The target was translation initiation factor IF-1 from Gammaproteobacteria: MAKDDVIEFEGSVSETLPNTMFRVKLENGHEIIAHISGRMRKNYIRILTGDRVKVEMTPYDLTKGRITYRMK

The starting binder was an antibody Fv: VH: EVQLVESGGGLVRPGRSLRLSCTVSGFTSNNKDVSWVRQAPGKGLEWISFIFIWDDEETKEYAASVKGRFTISRDDSKNIAYLQMNSLKTEDTAVYYCTRLTYTTTRNSFHTGMDVWGQGTTVTVSS VL: DIQMTQSPSSLSASVGDRVTITCRTSQDIYKYVAWYQQKPGKAPKLLIFDASNLQTGVPSRFSGSGSGTVFTLTISSLQPEDFAAYYCQQYKSLSKTFGQGTRLEIK

In silico complex, binder last:
């Protein structure tokens, strides 16, 4: 299966966590732990509590995701 | 058509090491992600390790029973996955299967299962 | 790790019987369950994914159901070739744990 074919949700950051991790409440009501994507890290994008984000679910692991986009 | 062939099994003494190989052939370019599953004689299936690459980062995961002793790796230029097994114990005696996970997405959905399995290679750890 | 518990551990049934195998999980896994058949000396074969979706080539007498923490595999009319072990597996997390298995014997 292609890596480009991933599950994406919108959500809001409920808590910032150590090691550039975040607790995110997804639009489907689930809460997950997300890391910032490598691309966003390279561009120095800061994520704060209350930010709305797009999250790609980690392949093969539906308990974790990666923040790929910060919305306002 | 995807095929997986395990090799490297054999008889070894406790405390020794062995490396298993999983050769992947006939695959599409999109799914080289591999898991190892073992089955001790007369027992059920036990997942032991998984490796995939996403966003240029390698992810490896291990069952508690082998963590710290086994290392999974892959060489995509050769289409081979490896399981390095160190500090082998008699309870590691099993048939070792290499398997591919199915990964398919739809909006708000996620599908996986182990749809392709090798024939298995037997590891016997005995004094 | 998410625990997977199958029942029964073994089962005897006659050709034509309806057979149900249950898998219970230690936490909610929504629908992320697969079922496998394994015949002696062979690698396992995927039957069902996402709790209820039939893998290509699997006879329609096999079906899966369930959500959350309880899942079932049903064989609607048992055939002689269905003598095998059956395993459930969760794939919600990276640790792709299996149930302990159910051995199905045909009378």
């Amino acid at each position: 299966m292609a890596k480009d074919d991933v599950i994406e949700f919108e959500g809001s950051v409920s808590e910032t966590l150590p090691n550039t991790m975040f607790r995110v409440k997804l639009e489907n009501g689930h809460e997950i732990i997300a890391h910032i994507s490598g691309r966003m890290r390279k561009n120095y994008i800061r994520i704060l509590t209350g930010d709305r984000v797009k999250v790609e679910m980690t392949p093969y692991d539906l308990t974790k995701g990666r923040i790929t986009y910060r919305m306002k | 058509e995807v095929q997986l062939v395990e090799s490297g099994g054999g008889l070894v003494r406790p405390g020794r090491s062995l490396r298993l190989s999983c050769t992947v052939s006939g695959f599409t370019s999109n799914n080289k992600d591999v898991s190892w599953v073992r089955q001790a004689p007369g027992k059920g299936l036990e997942w032991i390790s998984f490796i995939f690459i996403w966003d240029d980062e390698e992810t490896k995961e291990y069952a508690a029973s082998v963590k710290g002793r086994f290392t999974i790796s892959r060489d995509d230029s050769k289409n081979i996955a490896y399981l390095q097994m160190n500090s082998l114990k008699t309870e590691d005696t099993a048939v070792y299967y290499c398997t591919r996970l199915t990964y398919t997405t739809t909006r708000n959905s996620f599908h996986t299962g182990m749809d392709v399995w090798g024939q298995g290679t037997t590891v016997t750890v005995s004094s | 790790d998410i625990q997977m518990t199958q029942s029964p551990s073994s089962l005897s049934a006659s050709v034509g019987d309806r057979v149900t195998i249950t898998c219970r999980t230690s936490q909610d896994i929504y629908k992320y369950v697969a079922w496998y058949q394994q015949k002696p000396g062979k690698a396992p074969k995927l039957l069902i994914f996402d709790a209820s979706n039939l893998q290509t080539g699997v006879p329609s007498r096999f079906s899966g159901s369930g959500s959350g923490t309880v899942f079932t595999l049903t064989i609607s009319s048992l055939q002689p070739e269905d003598f095998a072990a059956y395993y459930c597996q969760q794939y919600k997390s990276l640790s792709k744990t299996f149930g302990q298995g159910t051995r199905l014997e045909i009378k």

The site took in the target's N-terminal stretch around Asp5 to Ile7, the loop from Thr58 to Thr63, and the strand residues Glu56 and Arg66. At the start, heavy-chain side chains surrounded Tyr60, while the light chain lay against Asp61, Leu62 and Thr63. Binder residues carry H: or L: and are numbered sequentially along each chain; unprefixed residues are the target's. All structures and binding changes here were computed, not measured.

The first candidate combined H:Phe52Tyr and H:Trp54Tyr in CDR-H2. The phenylalanine had packed on Pro59 and Tyr60, the tryptophan on Glu56, Thr58 and Pro59. Following these replacements, the complex was predicted to be more stable, and this became the baseline. H:Tyr52 stayed on Tyr60, while H:Tyr54 lay along Met1 to Lys3 and Val6 and hydrogen-bonded to Glu56. A ring with a hydroxyl plausibly suited this mixed polar and nonpolar surface, though the two effects could not be separated.

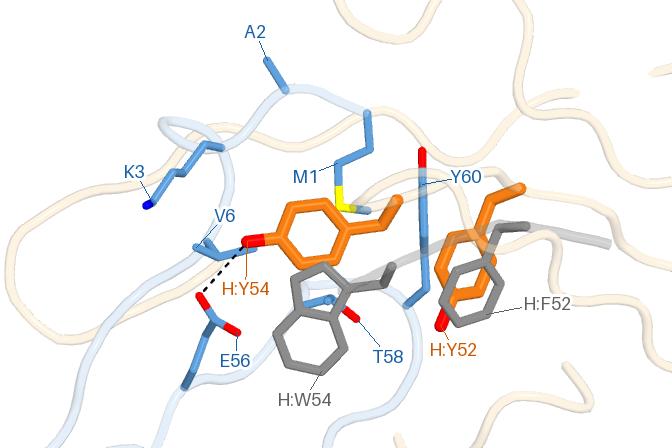
H:Trp54Tyr and H:Phe52Tyr near Val6, Glu56 and Tyr60, with old side chains gray, new ones orange and target residues blue. Only one of the repeated predictions is pictured each time, with dashes for its possible hydrogen bonds; a bond that most other predictions lack is treated as absent in the text.

Next came H:Phe50Met, H:Ile53Thr, H:Tyr54Asp and L:Tyr32His. H:Phe50 had touched Tyr60, H:Ile53 the backbone of Met1, H:Tyr54 the N-terminus and Glu56, and L:Tyr32 Leu62. With these, predicted affinity fell. The pose shifted, and H:Asp54 reached only Pro59. A short carboxylate was probably a poor substitute for a ring beside Glu56.

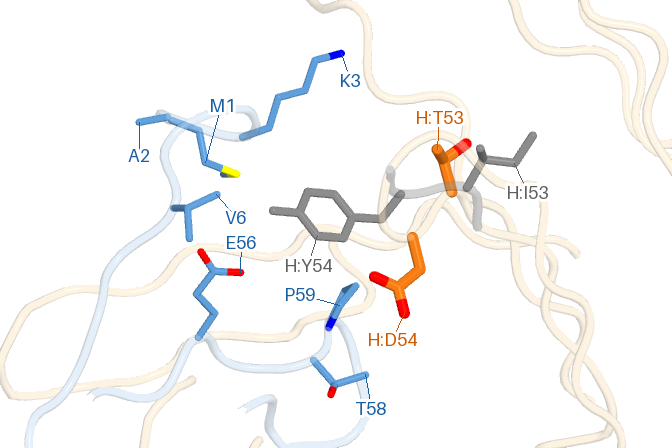
H:Tyr54Asp and H:Ile53Thr near Met1, Glu56 and Pro59.

L:Tyr32Asn and L:Leu94Arg altered residues resting on Leu62 and on Tyr60 and Asp61, respectively. The computed call was that binding went down. The arginine made a salt bridge with Asp61, but the pose moved and H:Asp55 lost its own with Arg66. The new ion pair apparently did not pay for that rearrangement or the missing ring.

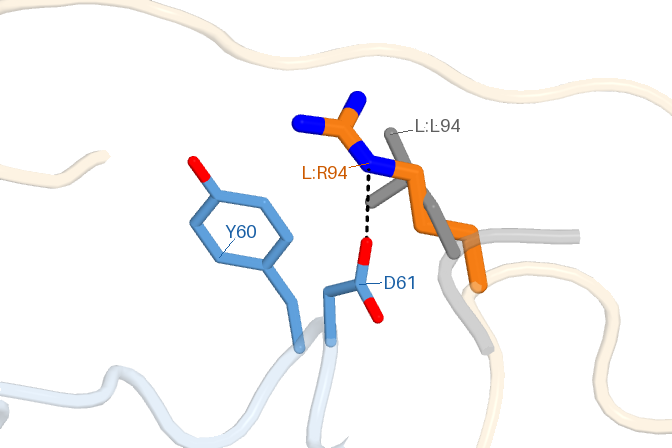
L:Leu94Arg beside Tyr60 and Asp61.

H:Asp55Arg changed the partner of Arg66, and H:Thr105Val changed a CDR-H3 residue lying on Ile7. Provided both were present, the modelled hold on the target tightened, and both were carried forward. In a shifted pose, H:Arg55 packed on Asp4, H:Val105 touched Met1, Ile7 and Phe9, and H:Asp33 paired with Lys3. Exchanging a hydroxyl for a methyl likely suited the hydrophobic patch, and the Arg66 salt bridge proved dispensable.

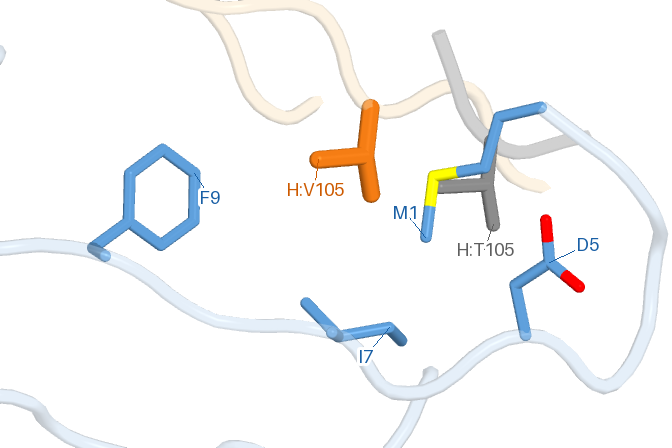
H:Thr105Val among Met1, Asp5, Ile7 and Phe9.

Another candidate carried H:Tyr52Glu, H:Asn108His, L:Lys92Tyr and L:Lys96Met. H:Tyr52 had covered Pro59 and Tyr60, and H:Asn108 had grazed Asn28. L:Lys92 had held Leu62 and Thr63, and L:Lys96 had hydrogen-bonded to the Tyr60 backbone. The set rendered the binder far less potent in the prediction. No reliable pose emerged, so I could only suspect the removal of both a ring and a hydrogen-bond donor from around Tyr60.

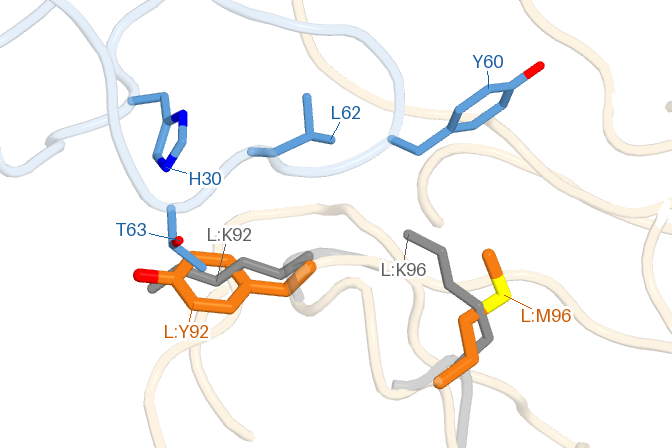
L:Lys92Tyr and L:Lys96Met laid onto the earlier pose, near Tyr60, Leu62 and Thr63.

H:Thr102Ser and L:Tyr91Leu replaced a marginal neighbour of Tyr60 and a ring packed on Leu62. This variant showed essentially unchanged predicted binding, and the baseline stood. The serine made no lasting contact and the leucine only brushed Leu62, suggesting that neither original side chain contributed much.

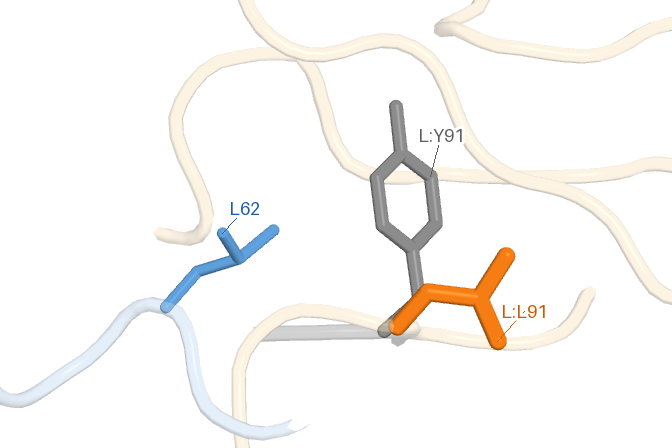
L:Tyr91Leu beside Leu62.

H:Ile53Thr and L:Tyr91Leu then returned alongside H:Phe110Val and L:Lys92Leu. H:Ile53 had made a backbone hydrogen bond to Lys3, and H:Phe110 had spanned Ile7, Phe9, Met57 and Leu62; both light-chain residues had lain on Leu62. Following the four replacements, the modelled complex was more stable, making this the baseline. H:Val110 kept Ile7 and Leu62, L:Leu92 kept the backbone hydrogen bond to Leu62, and H:Thr53 and L:Leu91 touched little or nothing. As the pose shifted, hydrogen bonds formed from H:Tyr54 to Glu56 and from H:Tyr103 to Asp5. Compact aliphatic side chains may have let the binder settle better, but no single replacement could be credited.

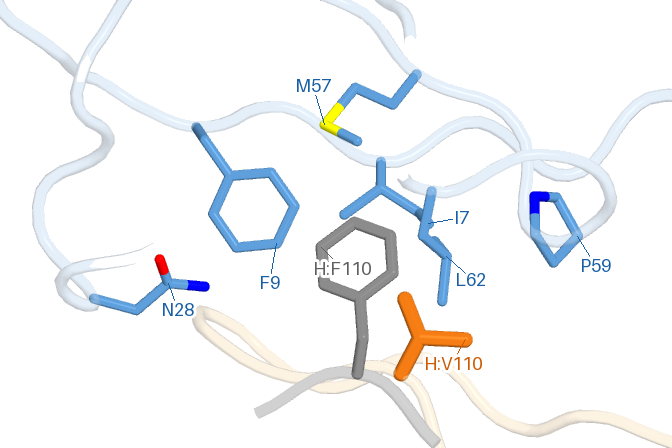
H:Phe110Val near Ile7, Phe9, Met57 and Leu62.

H:Met114Phe, at a position with no persistent target contact, was paired with L:Leu94Ser, where leucine had packed on Asp61. With this pair, computed affinity stayed about where it was, and neither was kept. The phenylalanine remained out of contact and the serine still met Asp61, which apparently needed no large hydrophobic neighbour.

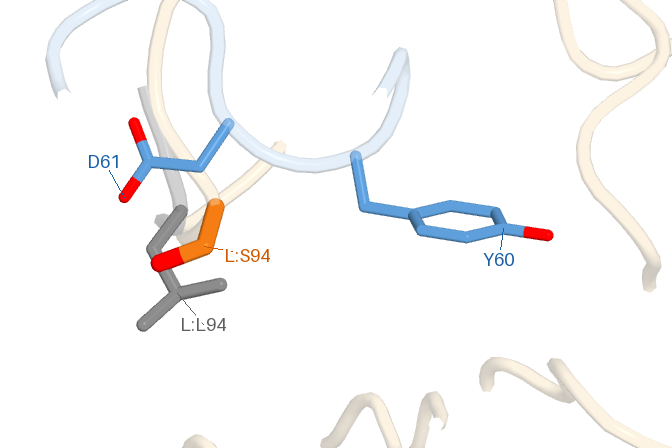
L:Leu94Ser next to Tyr60 and Asp61.

H:Asn108Ser came with the reversion L:Leu91Tyr. The asparagine had skimmed Phe9, Glu27 and Asn28, and the leucine Leu62. Here the prediction was that binding went down. The tyrosine packed on Leu62 again, while the serine only grazed Asn28 and H:Asp33 sat close to the like-charged Asp5. These contacts offered no clear explanation.

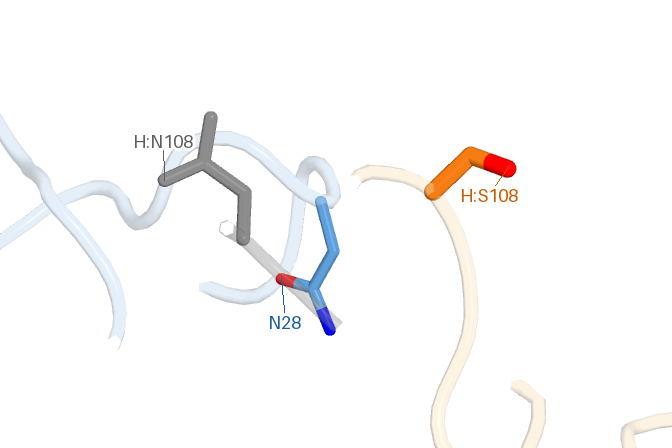
H:Asn108Ser near Asn28, with the old binder laid onto the new pose.

L:Lys31Arg, at a CDR-L1 residue not engaging the target, accompanied L:Leu94Ser, again opposite Asp61. With both present, the expected hold was about the same, so the baseline remained. The arginine found no partner and the serine stayed on Asp61, supporting the idea that this position tolerated a small polar residue.

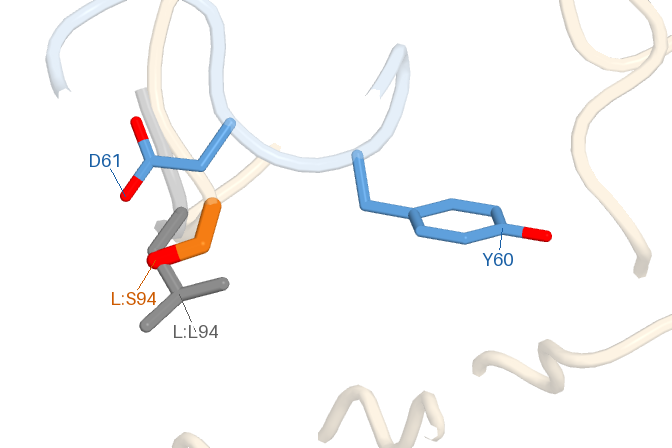
L:Leu94Ser with Tyr60 and Asp61.

L:Tyr30Ala and L:Tyr32Arg replaced two CDR-L1 rings. Both had packed on His30; L:Tyr30 had also hydrogen-bonded to the Glu31 backbone, and L:Tyr32 had covered Leu62. Together they left the binder far less potent in the model. The alanine scarcely reached His30, and the arginine retained only Leu62. Stripping the aromatic cover from His30 and losing the hydrogen bond was the likely cost, which a new H:Arg55 salt bridge with Glu56 did not offset.

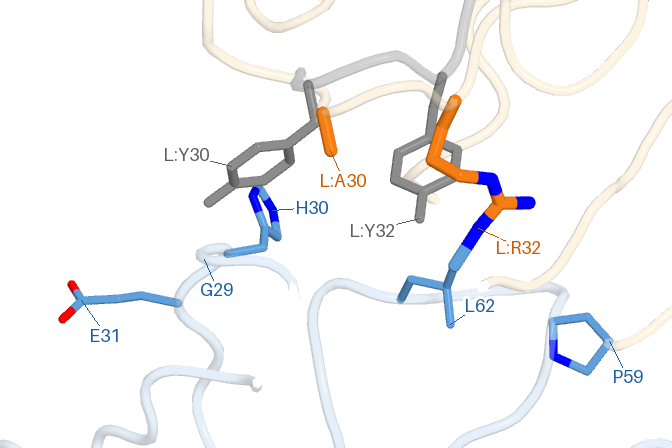
L:Tyr32Arg and L:Tyr30Ala near His30, Glu31 and Leu62.

H:Asn108Asp and L:Leu94Gly changed the residue skimming Phe9, Glu27 and Asn28 and the one on Asp61. The variant showed poorer predicted binding. The aspartate just touched Phe9, and the glycine made only faint contact with Tyr60 and Asp61. A negative charge near Glu27 or a floppier CDR-L3 could have been responsible.

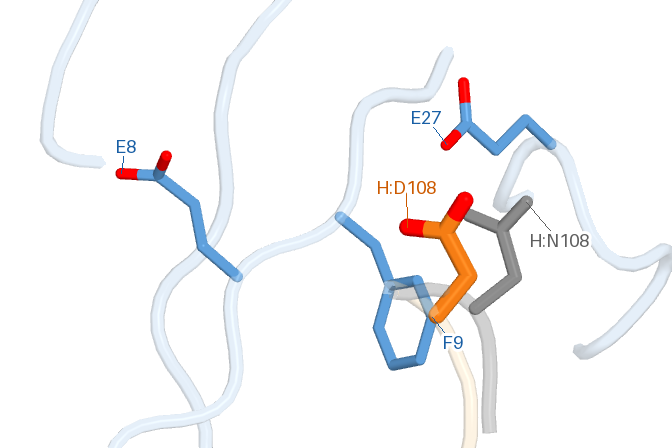
H:Asn108Asp near Glu8, Phe9 and Glu27.

A further candidate joined H:Ser29Tyr, H:Tyr52Leu, H:Thr53Ser and L:Tyr32Gly. The serine and threonine had been clear of the target, whereas H:Tyr52 had packed on Tyr60 and L:Tyr32 on His30 and Leu62. Following these changes, the complex was computed to be far less stable. It could not be placed with confidence, but losing an interface ring from each chain seemed the likeliest cause.

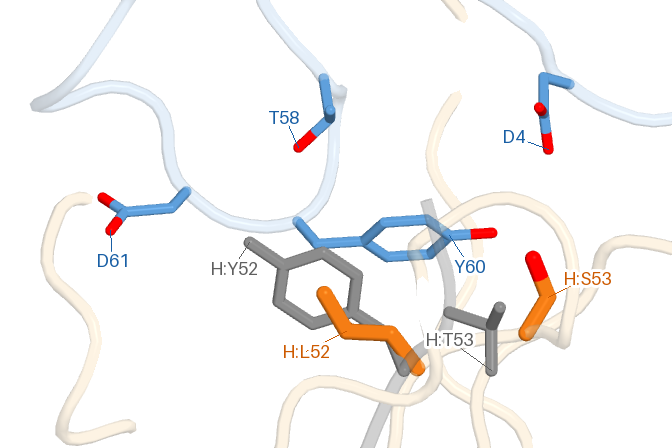
H:Tyr52Leu and H:Thr53Ser laid onto the earlier pose, near Thr58, Tyr60 and Asp61.

H:Lys32Gln replaced a residue packed on Lys3, and H:Tyr54Met the ring that lay on Val6 and Thr58 and bonded to Glu56. With them, predicted affinity fell. The glutamine lost touch with the target, and the methionine lay on Asp5 and Val6. Like aspartate earlier, it lacked the ring and the bond to Glu56, which probably mattered.

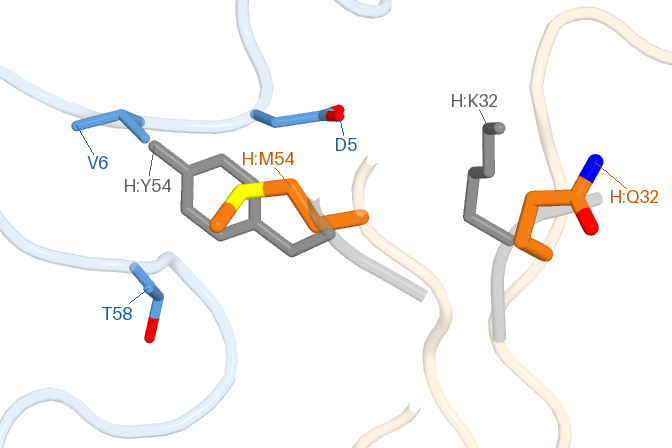
H:Tyr54Met and H:Lys32Gln near Asp5, Val6 and Thr58, with the old binder laid onto the new pose.

L:Tyr32Phe and L:Leu92Pro altered residues packed on His30 and Leu62 and on Leu62 and Thr63, respectively. The modelled verdict was that binding went down. The phenylalanine kept both neighbours, while the proline preserved the backbone hydrogen bond but lost the side-chain packing. That loss may have explained the result, although a role for the tyrosine hydroxyl remained possible.

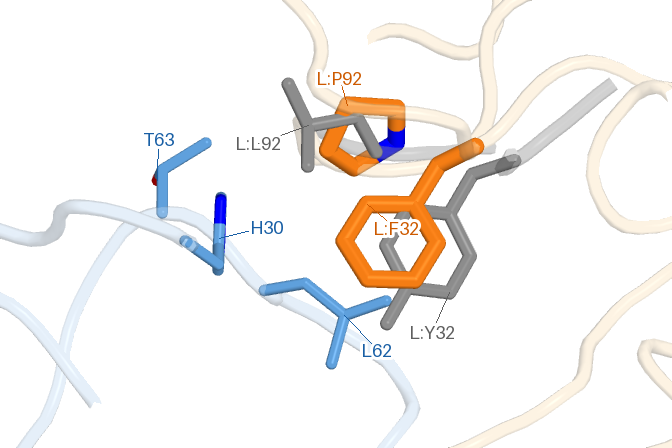
L:Leu92Pro and L:Tyr32Phe near His30, Leu62 and Thr63.

The best design overall was the seventh candidate, carrying H:Phe52Tyr, H:Ile53Thr, H:Trp54Tyr, H:Asp55Arg, H:Thr105Val, H:Phe110Val, L:Tyr91Leu and L:Lys92Leu. It was predicted to bind far better than the start, with moderate confidence in its interface.

Its sequence was: VH: EVQLVESGGGLVRPGRSLRLSCTVSGFTSNNKDVSWVRQAPGKGLEWISFIYTYRDEETKEYAASVKGRFTISRDDSKNIAYLQMNSLKTEDTAVYYCTRLTYTVTRNSVHTGMDVWGQGTTVTVSS VL: DIQMTQSPSSLSASVGDRVTITCRTSQDIYKYVAWYQQKPGKAPKLLIFDASNLQTGVPSRFSGSGSGTVFTLTISSLQPEDFAAYYCQQLLSLSKTFGQGTRLEIK

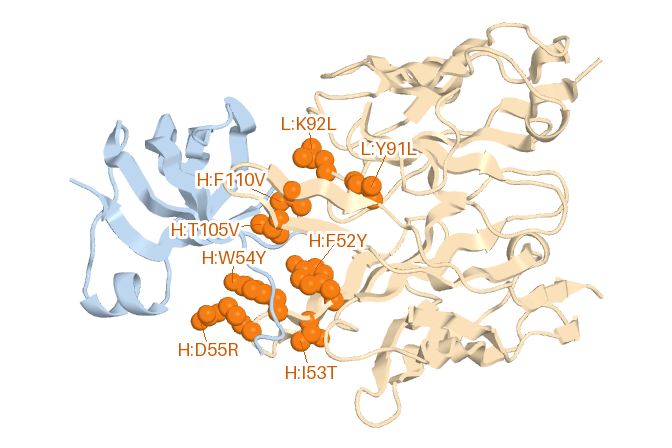
The whole final complex, with the target pale blue, the binder pale orange and side chains that differ from the start as orange spheres.

The predictions favored a binder that enclosed Tyr60 with H:Phe50, H:Tyr52 and H:Leu101 and bonded to its backbone through L:Lys96. They favored tyrosines at H:54 and H:103, reaching Glu56 and Asp5, and at L:30 and L:32, covering His30 and Leu62. Around Ile7, Leu62 and Thr63, the preferred design used aliphatic side chains: valines at H:105 and H:110 and leucine at L:92. Serine was tolerated at L:94, and added salt bridges did not guarantee a gain. Although replacements were never tested singly, the predictions argued against taking the ring from H:52 or H:54, changing the CDR-L1 tyrosines or H:Asn108, and putting glycine or proline at the CDR-L3 contacts.